# Substitutions in a nanobody modelled against a lipocalin-like protein

The target is a lipocalin-like domain-containing protein from Saccharophagus degradans.

Target sequence: MGCTQKVPTDSAALIGEWRLKAITYSDGEFRQMESGNRVEFTSTDIMESIKGYGKRRYSYSREDNVLVLTSGADKVVWSILSQQQDVLSVETPIGVYQLVKH

Starting nanobody, numbered sequentially: QVQLVESGGGLVQAGGSLRLSCAASGFKFKTAQWHWYRQAPGKEREWVAAISGKYGKTHYADSVKGRFTISRDNAKNTVYLQMNSLKPEDTAVYYCNVNAPVDIFQFEHYWGQGTQVTVSA

Predicted starting complex, target first:
């Protein structure tokens, strides 16, 4: 009878490989990224592959537009600012990532 | 030197309230990501809450949702944790943590020394 339905999340739409197109830093500086910088989502993990800086891997969980990332005992939060099928904007401790599906 | 100093801990009866503060010195970050963690005796440290981003978005562990509120005052470089409806299970040392950029692709974790919260039955 009574059905409580949350607004659908787009968690499956995150899965895959994304190119890091640009970063906007807290001071407003915009940096367009070279090719070869990627962020990959699986159902459980995020991997950043950044040219010249190597790879960073996190496990993660999602609640609404919040991704809680775990590396060892430490937490990192990424906040989804906008999500479309092929374009994702996410705020990280580094800055706002603009991601484009690969 | 970056320093984080927690205050506001103490002893309180179950059902009571406390407000924790964490003041930072030695840096300012416009989009610093602040966290509270806690560690109860005999347990691993657990994440409690975060406030992050330009607009101060907040996030909470399930165990504290609806009871705890994280907030910040960027002018004072300070974060707060308002703890209401406290339970004995909330007894822990509470730690302030900041994730802040140190390079174009690097950030670091900074930690305070902790403040004790004890909730009596």

Every structure here is computed, and every statement about binding is a prediction drawn from a modelled interface rather than a measurement.

Mutant 1. Changing the binder's phenylalanine 107 to proline and histidine 109 to serine, both in CDR3, is predicted to weaken binding. Phe107 lies against target Val76, Pro93 and Ile94, a nonpolar patch suited to an aromatic ring. Proline keeps only Ile94 of these and adds target Arg56, while Ser109 gives up the histidine's contact with target Asp74. Either loss could matter, and the starting design remains the parent.

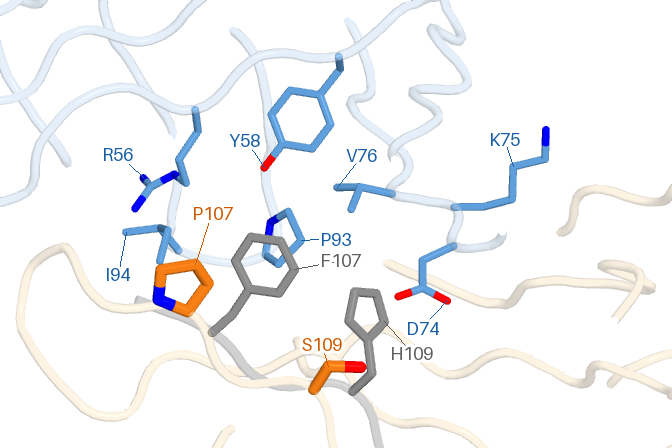
Phenylalanine 107 to proline and histidine 109 to serine near target Asp74, Val76, Pro93 and Ile94, with old side chains gray, new ones orange and target residues blue. Here and below, any dashes link polar atoms that lie close in one sampled model; the text goes by what most predictions agree on, which may be fewer bonds.

Mutant 2. For histidine 35 to tyrosine, in CDR1, the computed verdict is a greatly impaired binder. His35 rests on target Lys75, whereas tyrosine meets Val77. Binder Gln33 loses its hold on that valine, and framework Arg45 its salt bridge to target Asp74. New hydrogen bonds elsewhere do not compensate, so the larger ring probably disturbs how the binder sits on this strand.

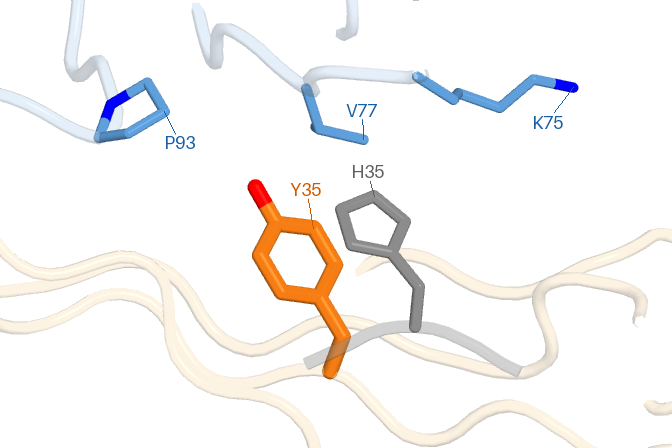
Histidine 35 to tyrosine, with target Lys75, Val77 and Pro93.

Mutant 3. Glycine 53 to asparagine with phenylalanine 107 to glycine makes predicted binding weaker. In CDR2, Asn53 only grazes target Ser26 and Glu91, although its neighbors gain contacts with target Leu81 and Glu91. Gly107 all but vacates the nonpolar patch, and binder Asn99 loses its hydrogen bond to the target's Lys75 backbone. The missing ring is the likelier cause, though the pair does not isolate it.

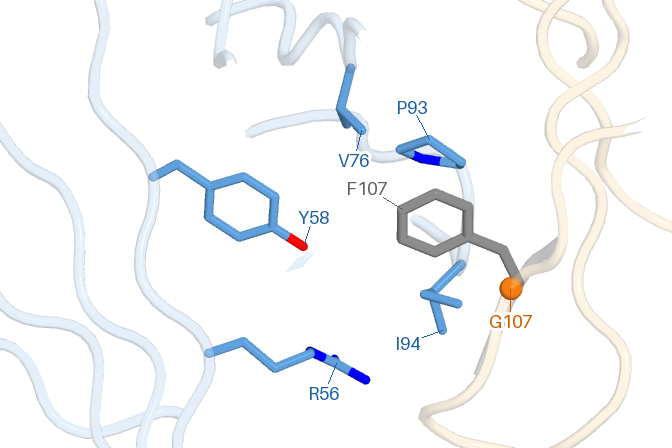
Phenylalanine 107 to glycine, with target Val76, Pro93 and Ile94.

Mutant 4. Glutamine 33 to glycine, compared with the parent, is predicted to reduce affinity. This CDR1 glutamine both leans on target Val77 and hydrogen-bonds to its backbone, and glycine does neither. The bond from binder Asn99 to target Lys75 also goes. CDR2 gains the same contacts as in mutant 3, apparently too little to replace these anchors.

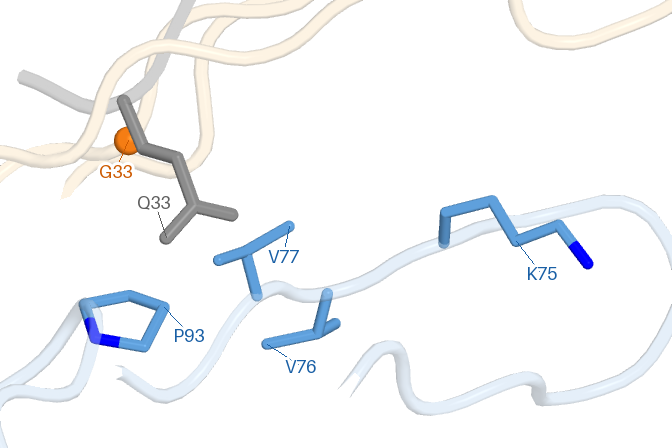
Glutamine 33 to glycine, with target Lys75, Val76 and Val77.

Mutant 5. If isoleucine 104 in CDR3 becomes arginine, the binder is expected to bind more strongly. Isoleucine lies against target Arg31 and Tyr53. Arginine keeps the backbone hydrogen bond to target Tyr25, settles against that residue and forms salt bridges with Asp27 and Glu29. Pairing with two carboxylates seems to outweigh both the nearby positive charge of target Arg31 and the loss of binder Asp103's bond to target Tyr53. This mutant becomes the parent.

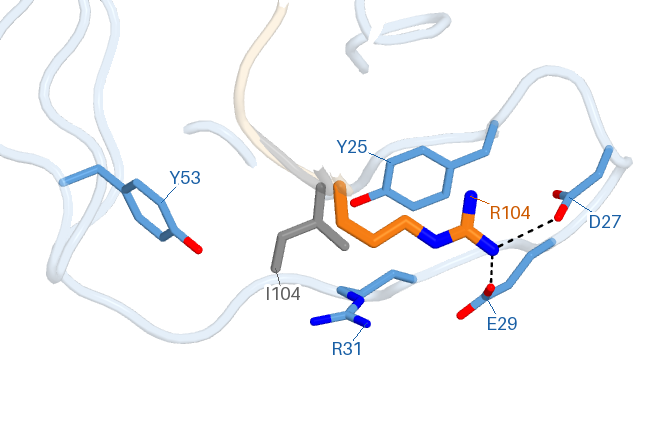
Isoleucine 104 to arginine, with target Tyr25, Asp27, Glu29 and Arg31.

Mutant 6. Serine 52 to threonine, in CDR2, yields a binder predicted to be impaired. Serine only brushes target Val77 and Ser79, and threonine adds an equally faint contact with Glu91. The contacts do not explain the decline.

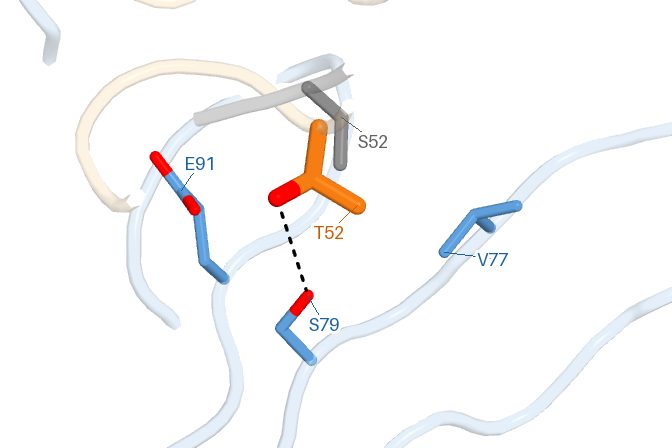
Serine 52 to threonine, with target Val77, Ser79 and Glu91.

Mutant 7. Serine 52 to threonine with lysine 57 to threonine makes modelled binding stronger. Lys57 scarcely reaches target Ser79, but the shorter Thr57 fits against it and forms a hydrogen bond. Thr52 now meets target Val77 and bonds to Glu91, while binder Tyr55 engages target Leu81 and Glu91. Since Thr52 alone is unfavorable, the gain appears to need Thr57, acting alone or by helping CDR2 to seat. Both threonines pass into the new parent.

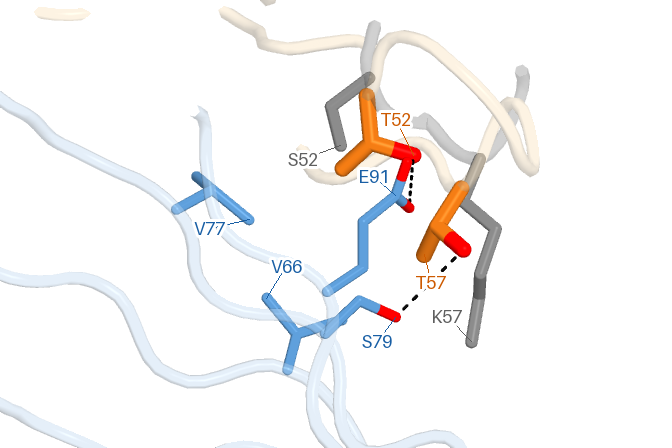
Serine 52 to threonine and lysine 57 to threonine, with target Val77, Ser79 and Glu91.

Mutant 8. Threonine 31 to serine with asparagine 99 to leucine is predicted to leave affinity about the same. In CDR1, Ser31 loosens the contact with target Ser26. In CDR3, Leu99 cannot make the asparagine's hydrogen bond to target Lys75, but it adds Val76 to the existing Pro93 contact. Nonpolar packing may offset the lost bond. The parent is unchanged.

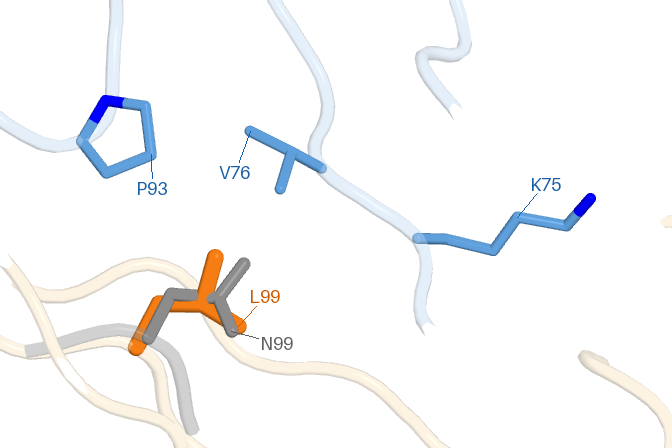
Asparagine 99 to leucine, with target Lys75, Val76 and Pro93.

Mutant 9. With histidine 35 changed to glutamate and phenylalanine 107 to leucine, the binder is expected to bind far less strongly. Glu35 makes only glancing contact with target Lys75, forming no salt bridge despite the opposite charge. Leu107 retains target Pro93 and Ile94 but misses Val76. Binder Asn99 and Arg104 also lose their hydrogen bonds to target Lys75 and Tyr25, respectively. The substitutions' separate effects are unknown.

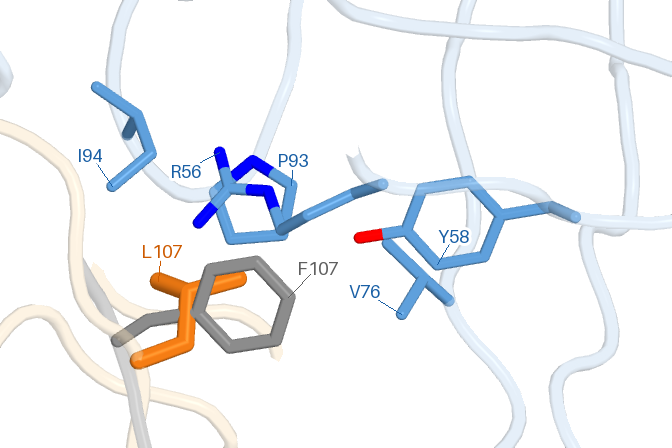
Phenylalanine 107 to leucine, with target Val76, Pro93 and Ile94.

Mutant 10. For arginine 104 to proline with phenylalanine 105 to glycine, the prediction is an impaired binder. Proline forfeits both salt bridges and, lacking an amide hydrogen, has no backbone bond to target Tyr25. Gly105 keeps the backbone bond to target Arg56 but abandons the ring's contacts with Ile23, Arg31, Met33, Ile50 and Tyr53. Both losses plausibly contribute.

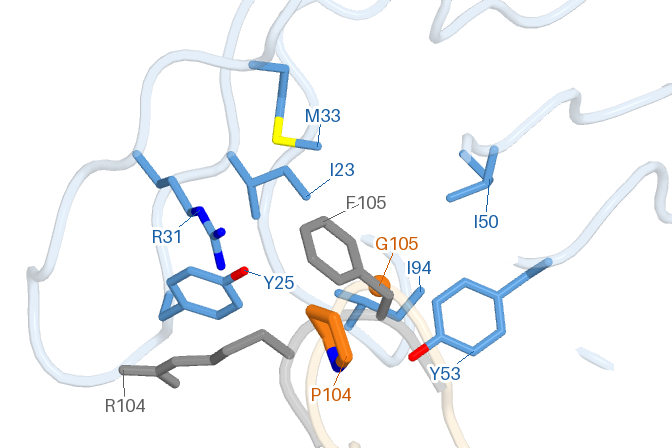
Arginine 104 to proline and phenylalanine 105 to glycine, with target Ile23, Tyr25, Arg31, Met33, Ile50 and Tyr53.

Mutant 11. Glutamine 106 to leucine, in CDR3, makes little difference to computed binding. Both side chains rest on target Tyr53, which suggests that this contact needs some bulk but no amide. The parent keeps its glutamine.

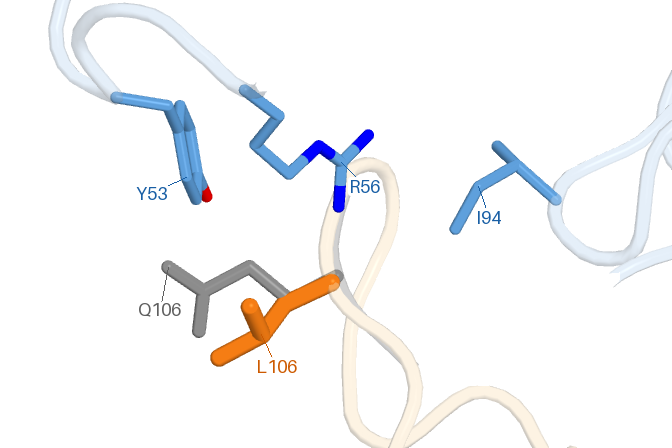
Glutamine 106 to leucine, with target Tyr53, Arg56 and Ile94.

Mutant 12. Glutamine 33 to valine with histidine 59 to arginine is predicted to reduce affinity sharply. Val33 still touches target Val77 but cannot bond to its backbone. In CDR2, Arg59 gains a salt bridge to target Glu63 and loses the histidine's contact with Val68. Binder Tyr37 and Asn99 loosen their hold on target Lys75, as does Thr57 on target Ser79. Whichever substitution is responsible, the new charge pair evidently does not repay these losses.

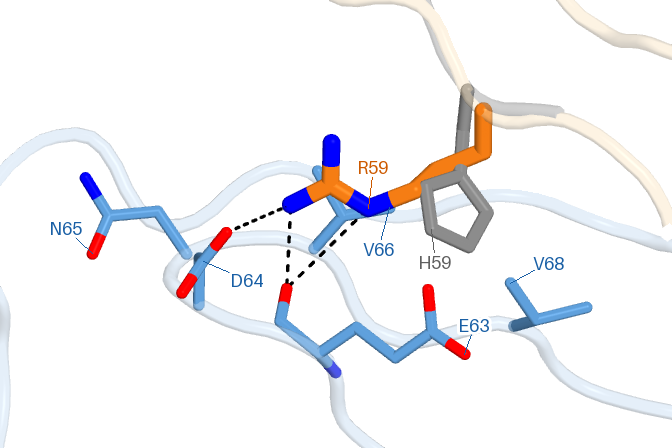
Histidine 59 to arginine, with target Glu63, Val66 and Val68.

Mutant 13. If threonine 31 becomes serine and glycine 53 becomes alanine, the binder is expected to bind more strongly. Ser31 now hydrogen-bonds to target Ser26, which it does not do in mutant 8, and the backbone of Ala53 bonds to target Glu91. Alanine may steady CDR2 by restricting its flexibility, but neither substitution is tested alone. Both are carried into the new parent.

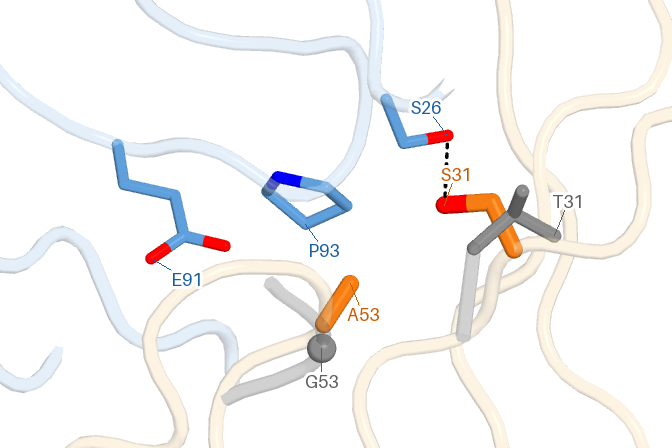
Threonine 31 to serine and glycine 53 to alanine, with target Ser26 and Glu91.

Mutant 14. For threonine 58 to aspartate with asparagine 99 to tyrosine, the modelled verdict is an impaired binder. Asp58, in CDR2, loses a marginal contact with target Val66. Tyr99, like leucine earlier, trades the bond to target Lys75 for contact with Val76. Here, however, binder Tyr37 also slips from Lys75, and binder Arg104 loses its bond to target Tyr25. The bulkier ring may displace CDR3, though the aspartate could share responsibility.

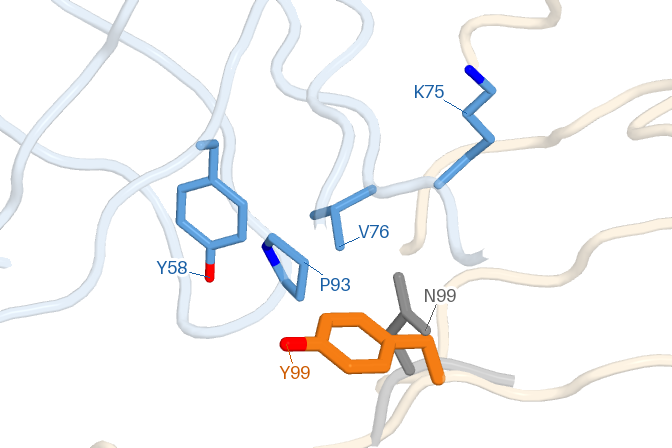
Asparagine 99 to tyrosine, with target Lys75, Val76 and Pro93.

Mutant 15. Phenylalanine 105 to tyrosine leaves predicted binding essentially unchanged. The ring keeps all its target neighbors, and the hydroxyl adds a hydrogen bond to target Arg31. That bond may merely repay the cost of taking the hydroxyl out of water. The parent retains phenylalanine.

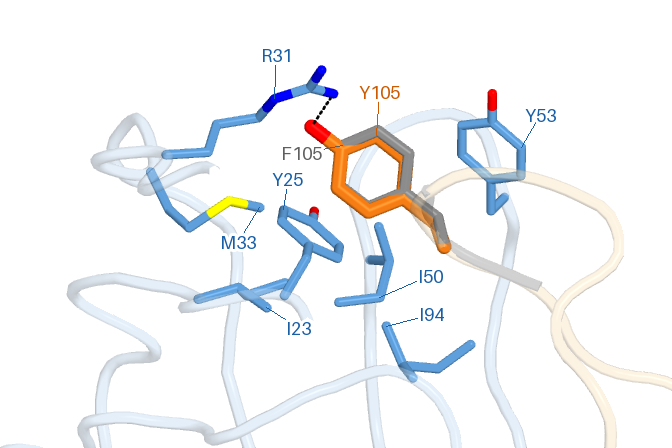
Phenylalanine 105 to tyrosine, with target Ile23, Arg31, Met33, Ile50 and Tyr53.

Mutant 16. Phenylalanine 107 to glycine, compared with the parent, is predicted to lower affinity. Glycine leaves target Val76 and Pro93 and hardly reaches Ile94. Binder His35, Tyr37 and Asn99 all lose contacts with target Lys75. Isolated here, the substitution suggests that the ring both covers the nonpolar patch and holds neighboring binder residues in place.

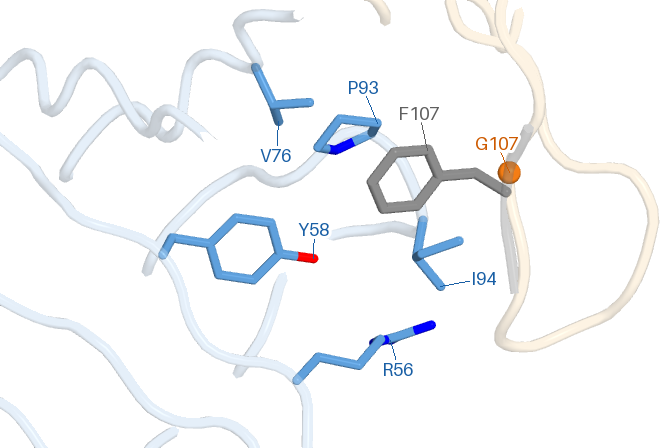
Phenylalanine 107 to glycine, with target Val76, Pro93 and Ile94.

Mutant 17. If threonine 57 becomes methionine, the binder is expected to bind less strongly. The hydrogen bond to target Ser79 disappears, the longer chain only skims Ser79 and Leu81, and binder His59 leaves target Glu63. Together with the original lysine, this points to a preference for a short side chain bearing a hydroxyl.

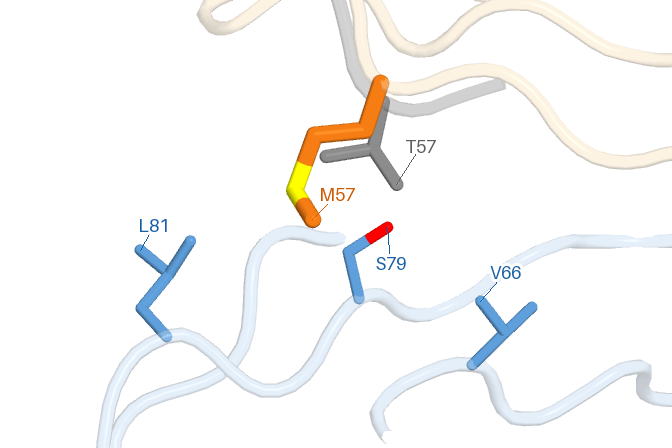
Threonine 57 to methionine, with target Val66, Ser79 and Leu81.

The best design is mutant 13, which carries Ser31, Thr52, Ala53, Thr57 and Arg104. It is predicted to bind far more strongly than the starting nanobody, and its interface is modelled with confidence.

Final sequence: QVQLVESGGGLVQAGGSLRLSCAASGFKFKSAQWHWYRQAPGKEREWVAAITAKYGTTHYADSVKGRFTISRDNAKNTVYLQMNSLKPEDTAVYYCNVNAPVDRFQFEHYWGQGTQVTVSA

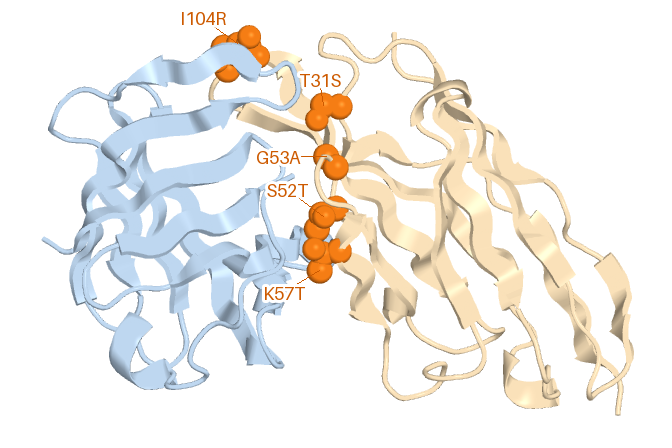
The final complex, with the target pale blue, the binder pale orange and the side chains that differ from the start as orange spheres.

Against this target, the predictions favor a CDR3 with arginine at 104 facing target Asp27 and Glu29, phenylalanine or tyrosine at 105 beside target Ile23, Met33 and Ile50, and phenylalanine at 107 over target Val76, Pro93 and Ile94. Position 106 accepts glutamine or leucine. They also favor keeping binder Gln33, His35, Tyr37 and Asn99 along the target strand from Lys75 to Val77, although leucine at 99 appears tolerable. Small residues suit the remaining sites, with Thr52 and Thr57 together facing target Glu91 and Ser79, and Ser31 and Ala53 together bonding to target Ser26 and Glu91.

The predictions disfavor removing the side chain at binder position 33 or 107, enlarging 35 to tyrosine, placing a long chain at 57, and introducing Thr52 without Thr57. A new hydrogen bond or salt bridge is not expected to help when it comes at the cost of the grip on that target strand.